The target is the HipA N-terminal subdomain 1 domain-containing protein from Capnocytophaga.

Target sequence: MQETYYFHLFLAHIAEGKTKEYDTYVFDEENNNPLFFKELRINDYAFGKYGIEVLQPDFRYELPLSELLKHSLLKKEHLSSVEEICKTKGISPNSYIILYRRGLKIPKNPQLSHPDLHYIGEYEMDENALISKKILFPHLF

Starting minibinder sequence: GKEEEKEIMAEVLTILRFMVNYLKYIKRDKDGDDDEDGPIYKRYPFEDPEDIINNIEKFLELLEDELEEIDDEDFEELKEEVKELMEEVEELRN

All structures here are computed, and each mutation's effect is inferred from a model's predictions rather than measured.

Round 1 changes the binder's Y to R at position 41, which is predicted to impair binding. This loop residue keeps its backbone hydrogen bond with target Q56 but no longer rests against that residue. The binder also shifts, and its first helix loses contacts with target I131 and S132. The starting design remains the baseline.

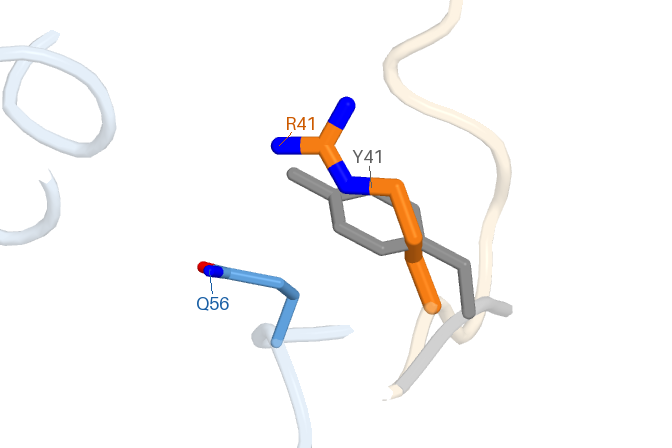
Y to R at position 41 beside target Q56, with the old side chain gray, the new one orange and the target blue. Here and below, any dashes link polar atoms that lie close in one sampled model; the discussion ignores those that don't recur across predictions.

Round 2 pairs L to D at position 16 with F to M at position 46, and the design is far less likely to bind, by the model. In the baseline, binder L16 in the first helix meets target L136, and the loop residue F46 meets target F137. The variant cannot be placed reliably. A charge beside this hydrophobic patch is a plausible cause, though neither mutation is tested alone.

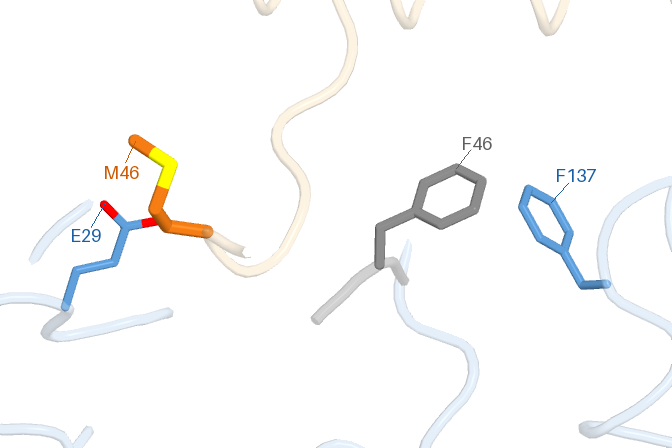
F to M at position 46, overlaid on the baseline pose, with target E29 and F137.

In round 3, Y to R at position 44 is predicted to be very harmful. The tyrosine, on the binder's strand, lies against target E53 and F137, and with arginine no convincing arrangement emerges. Although arginine could in principle pair with the glutamate, an aromatic ring beside the phenylalanine appears to matter more.

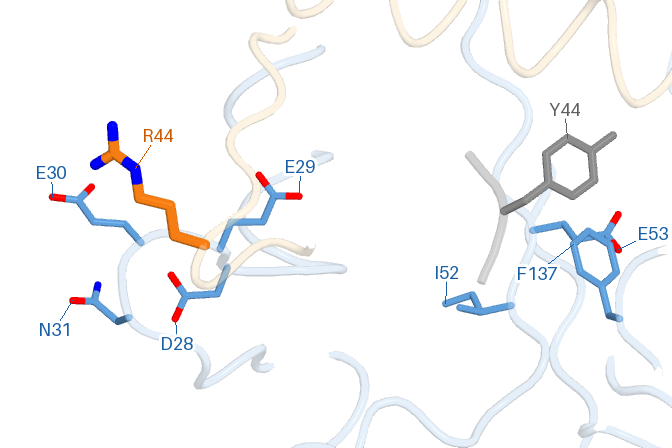
Y to R at position 44, overlaid on the baseline pose, near target E29, I52, E53 and F137.

Round 4 makes P to G at position 45, which is predicted to improve binding. The proline, just past the binder's strand, touches target F137 and L140. Glycine trades those contacts for a backbone hydrogen bond with target I52. It is more flexible and has the backbone NH that proline lacks, which may help the two chains pair. This design becomes the baseline.

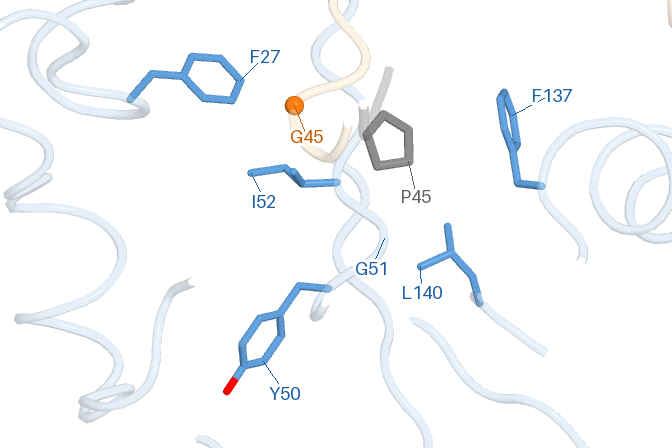
P to G at position 45, with target G51, I52, F137 and L140.

Round 5 combines L to T at position 16, G to Q at position 38, R to S at position 43 and G to W at position 45. The result is expected to be a much weaker binder. The tryptophan reaches a broad target surface including I52, Y100 and F137, but the binder moves, and its T16 and Q38 make no lasting contact. Position 43, on the strand, loses its salt bridge to target E29 and its backbone bond to V54. The tryptophan's new contacts evidently do not compensate for the rearrangement.

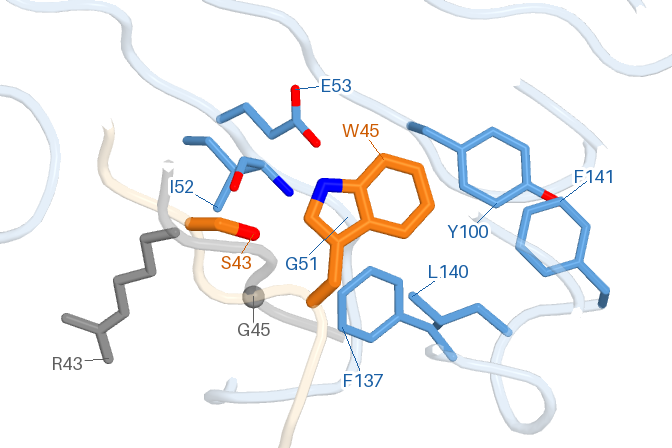
G to W at position 45 and R to S at position 43 near target I52, E53, Y100 and F137, with the old binder overlaid on the new pose.

Round 6 tries E to R at position 11, E to N at position 36, R to V at position 43 and D to S at position 48. Together they are predicted to impair binding severely. Binder position 11 loses its hydrogen bond to target H71, and position 36 loses those to target G17 and T19. Binder V43 now sits against target E53 and F137, where Y44 lies in the baseline, while binder I40 takes up the backbone bond to target Q56. The strand seems to have slipped by one residue.

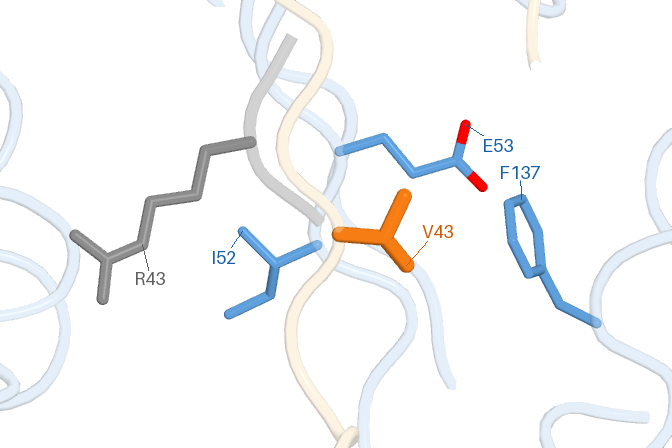
R to V at position 43 near target I52, E53 and F137, with the old binder overlaid on the new pose.

With Y to L at position 41 and Y to R at position 44, the round 7 design is much less likely to bind, by the model. The binder gives up the rings that lean on target Q56 and on E53 and F137, and no dependable complex is found. R44 could be enough to explain this, given round 3, so little can be said about L41.

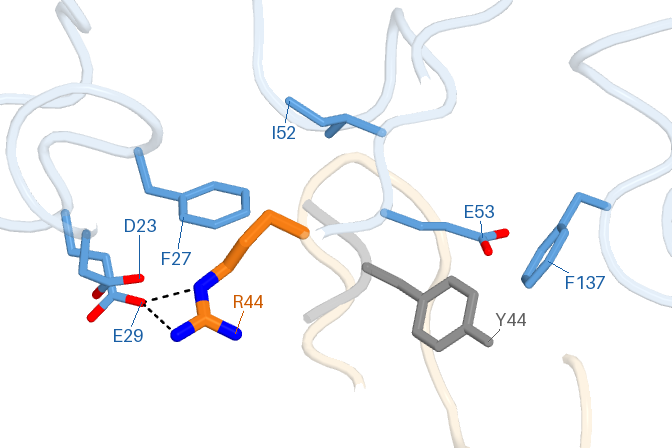
Y to R at position 44, with target F27, E29, E53 and F137.

Round 8 brings P to G at position 39 and Y to R at position 41, a pair predicted to be helpful. Binder P39 only grazes target R60, and glycine makes no steady contact. R41 keeps the backbone pairing with target Q56, adds a hydrogen bond to that residue's backbone and lies against target L55 as the binder shifts. The same arginine was unfavorable in round 1, so context matters: perhaps G39, the inherited G45 or both let it settle differently. Both mutations join the baseline.

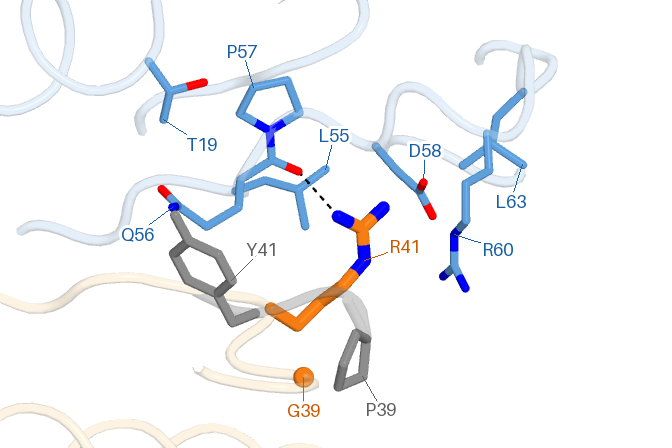
Y to R at position 41 and P to G at position 39, with target L55, Q56, P57 and R60.

Round 9 changes K to Y at position 42 and R to L at position 43, and a far weaker binder is expected. On the baseline's strand, K42 forms a salt bridge with target E53 and hydrogen bonds with H71 and Y96, while R43 pairs with target D23. The variant has no trustworthy placement, plausibly because it removes both positive charges facing these acids.

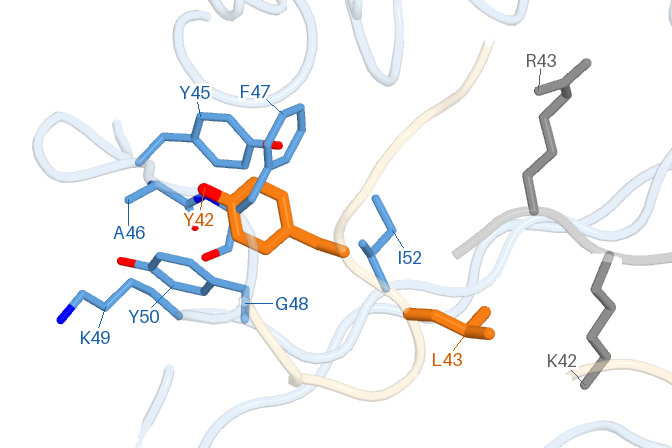
K to Y at position 42 and R to L at position 43, overlaid on the baseline pose, with target F47, G48, Y50 and I52.

In round 10, F to L at position 18 and Y to W at position 44 are predicted to be harmful. In the first helix, the smaller leucine loses the phenylalanine's contact with target H71. The tryptophan touches target F137 as well as E53, but binder K42 draws away from target V54 and L55. Either the missing ring at 18 or the bulkier one at 44 could be responsible.

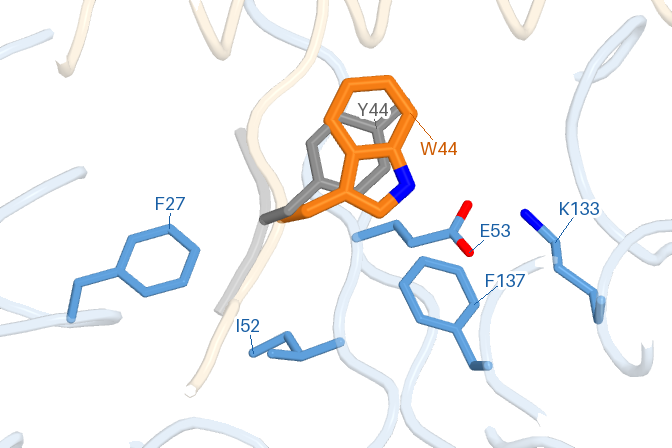
Y to W at position 44, with target I52, E53, K133 and F137.

Round 11 introduces R to T at position 41 and I to Y at position 56, which are predicted to impair binding greatly. Threonine retains only the backbone pairing with target Q56, while the tyrosine, in the second helix, makes fuller contact with target L136. Binder K42 also stops resting on target V54 and Y96. These modest differences do not readily explain so large an effect.

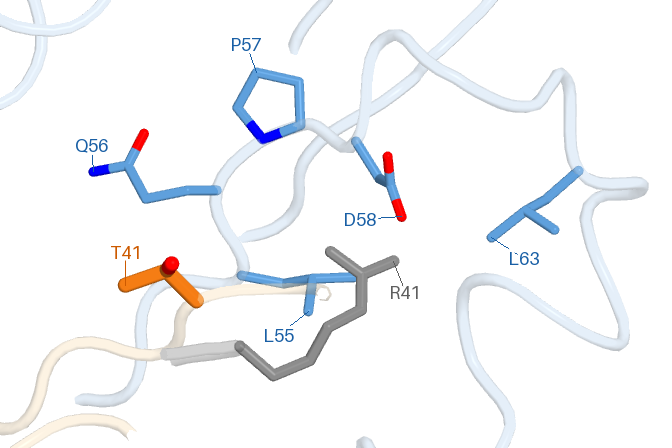
R to T at position 41, with target L55, Q56, P57 and D58.

Round 12 tests R to Q at position 41 with F to E at position 46. The pair is predicted to be harmless but brings no gain, so the baseline stays. Glutamine preserves the backbone bond to target Q56, and glutamate leaves target F137 to brush K49. Neither the binder's R41 side chain nor its F46 ring appears indispensable here, which casts more suspicion on D16 in round 2.

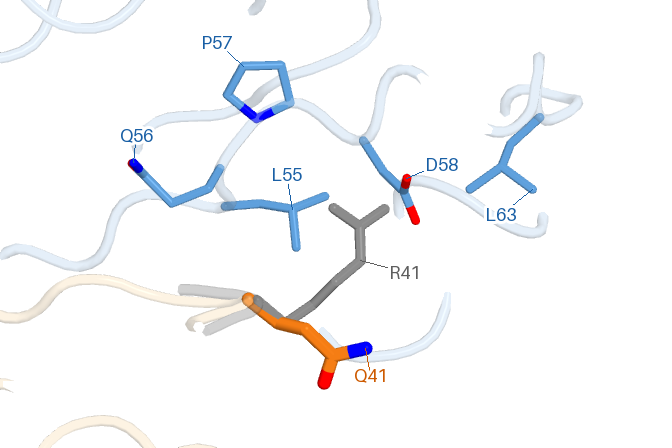
R to Q at position 41, with target L55, Q56, P57 and D58.

Round 13 makes E to D at position 11, V to L at position 12, R to A at position 41 and Y to R at position 44. By the model, this design is far less likely to bind. The original residues touch target H71, S132, Q56 and E53, respectively, and the variant's position is too uncertain to read new contacts. Arginine at 44 is again a likely contributor, though the other mutations may add to the damage.

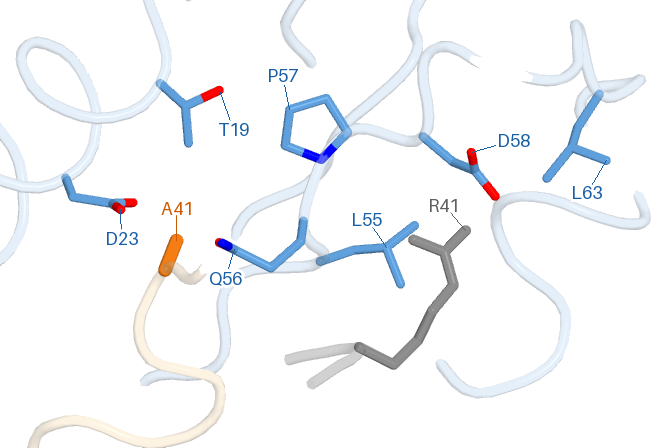
R to A at position 41, overlaid on the baseline pose, with target L55, Q56, P57 and D58.

Round 14 combines E to K at position 4, V to I at position 12, Y to F at position 44 and N to F at position 55. The result is expected to be a stronger binder. In the first helix, K4 gains a hydrogen bond to target N128, and the larger I12 reaches target S132 and I135. Binder F44 meets target F137 as well as E53, while F55 in the second helix exchanges a hydrogen bond to target L136 for contact with both L136 and F137. Better coverage of this hydrophobic patch is a reasonable explanation, but no single mutation can be credited. All four enter the baseline.

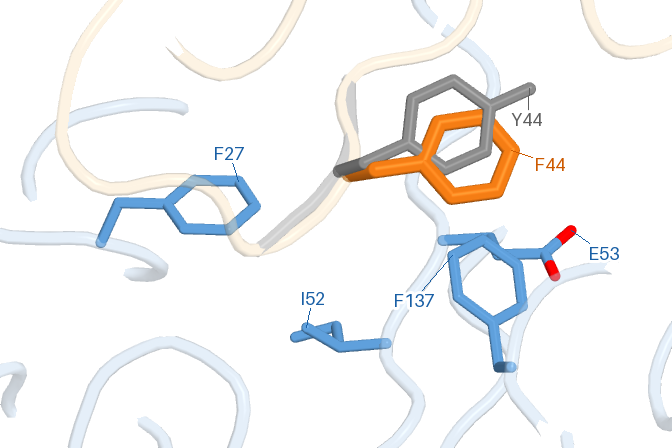
Y to F at position 44, with target F27, I52, E53 and F137.

In round 15, K to R at position 42 and R to F at position 43 are predicted to be very harmful. Binder R42 takes over the former contacts of R43 with target D23, E29 and V54, while F43 moves to target E53 and F137. Binder I40 replaces R41 opposite target Q56. As in round 6, the strand appears to slide by one residue, and refilling these sites is evidently not enough.

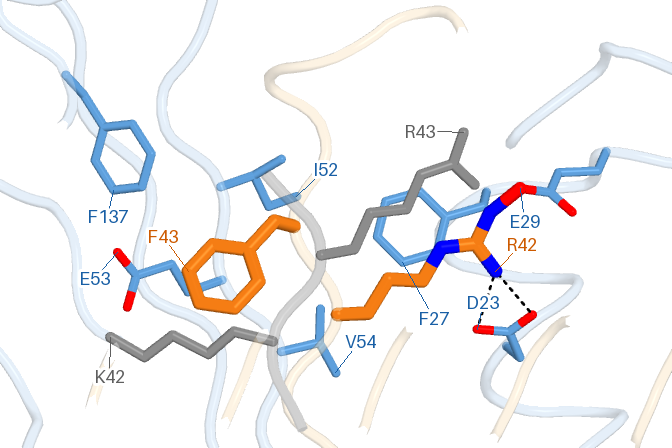
K to R at position 42 and R to F at position 43 near target D23, E29, E53 and F137, with the old binder overlaid on the new pose.

Round 16 tries I to F at position 8, E to D at position 11, D to N at position 37 and F to L at position 55. The set is predicted to impair binding sharply. In the baseline, I8 touches target I131, E11 bonds to target H71, D37 forms a salt bridge with target R60, and F55 covers target L136 and F137. No reliable complex emerges to show whether added bulk, shorter reach, lost charge or a missing ring matters most.

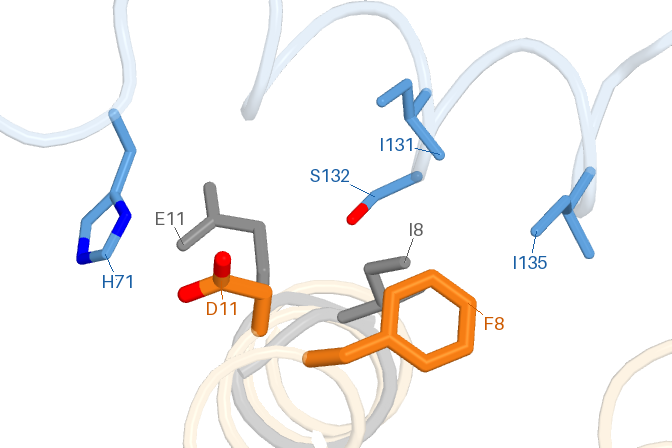
I to F at position 8 and E to D at position 11, with target H71, I131, S132 and I135.

Round 17 pairs I to F at position 8 with E to I at position 47, and a much weaker binder is expected. Binder I8 normally meets target I131, and the loop residue E47 rests on target F47. The variant again cannot be placed with confidence. Both designs with F8 fare badly, suggesting that the ring crowds this helix contact, although it is never tested alone.

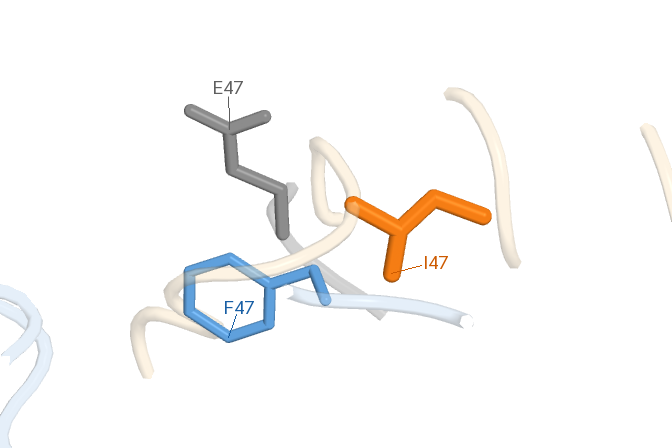
E to I at position 47, overlaid on the baseline pose, with target F47.

The best design is the one from round 14, which is far more likely to bind than the starting design, by the model. It carries G45 from round 4, G39 and R41 from round 8, and K4, I12, F44 and F55 from round 14.

Final sequence: GKEKEKEIMAEILTILRFMVNYLKYIKRDKDGDDDEDGGIRKRFGFEDPEDIINFIEKFLELLEDELEEIDDEDFEELKEEVKELMEEVEELRN

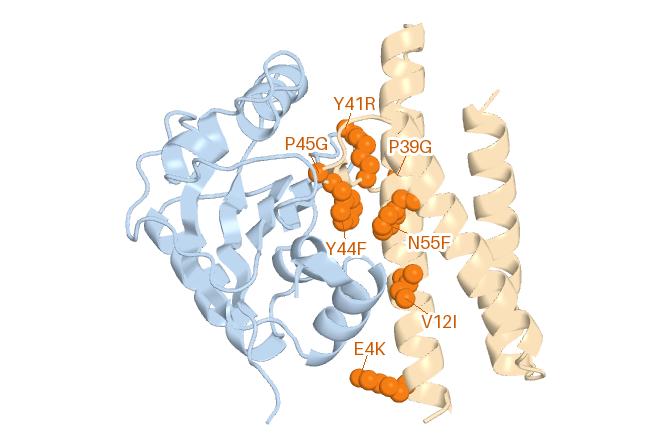
The whole final complex, with the target pale blue, the binder pale orange and the side chains that differ from the start as orange spheres.

The predictions favor a binder whose short strand and adjoining loop pair with the backbone of target V54 and Q56. On that strand they favor lysine at 42 for target E53 and Y96, arginine at 43 for target D23 and E29, and phenylalanine or tyrosine at 44 beside target F137. Glycine is preferred to proline at 45, while the best side chain at 41 depends on its context. From the helices, they favor hydrophobic I8, I12, I15, F55 and F59 over target I131, I135, L136 and F137, with binder E11, T14 and F18 around target H71.

The predictions argue most clearly against arginine at binder position 44. Every design that replaces R43 also fares badly, with a slipped strand or no reliable placement, though always alongside other mutations. With the same caveat, they discourage aspartate at 11, a polar or charged residue at 16 and phenylalanine at 8.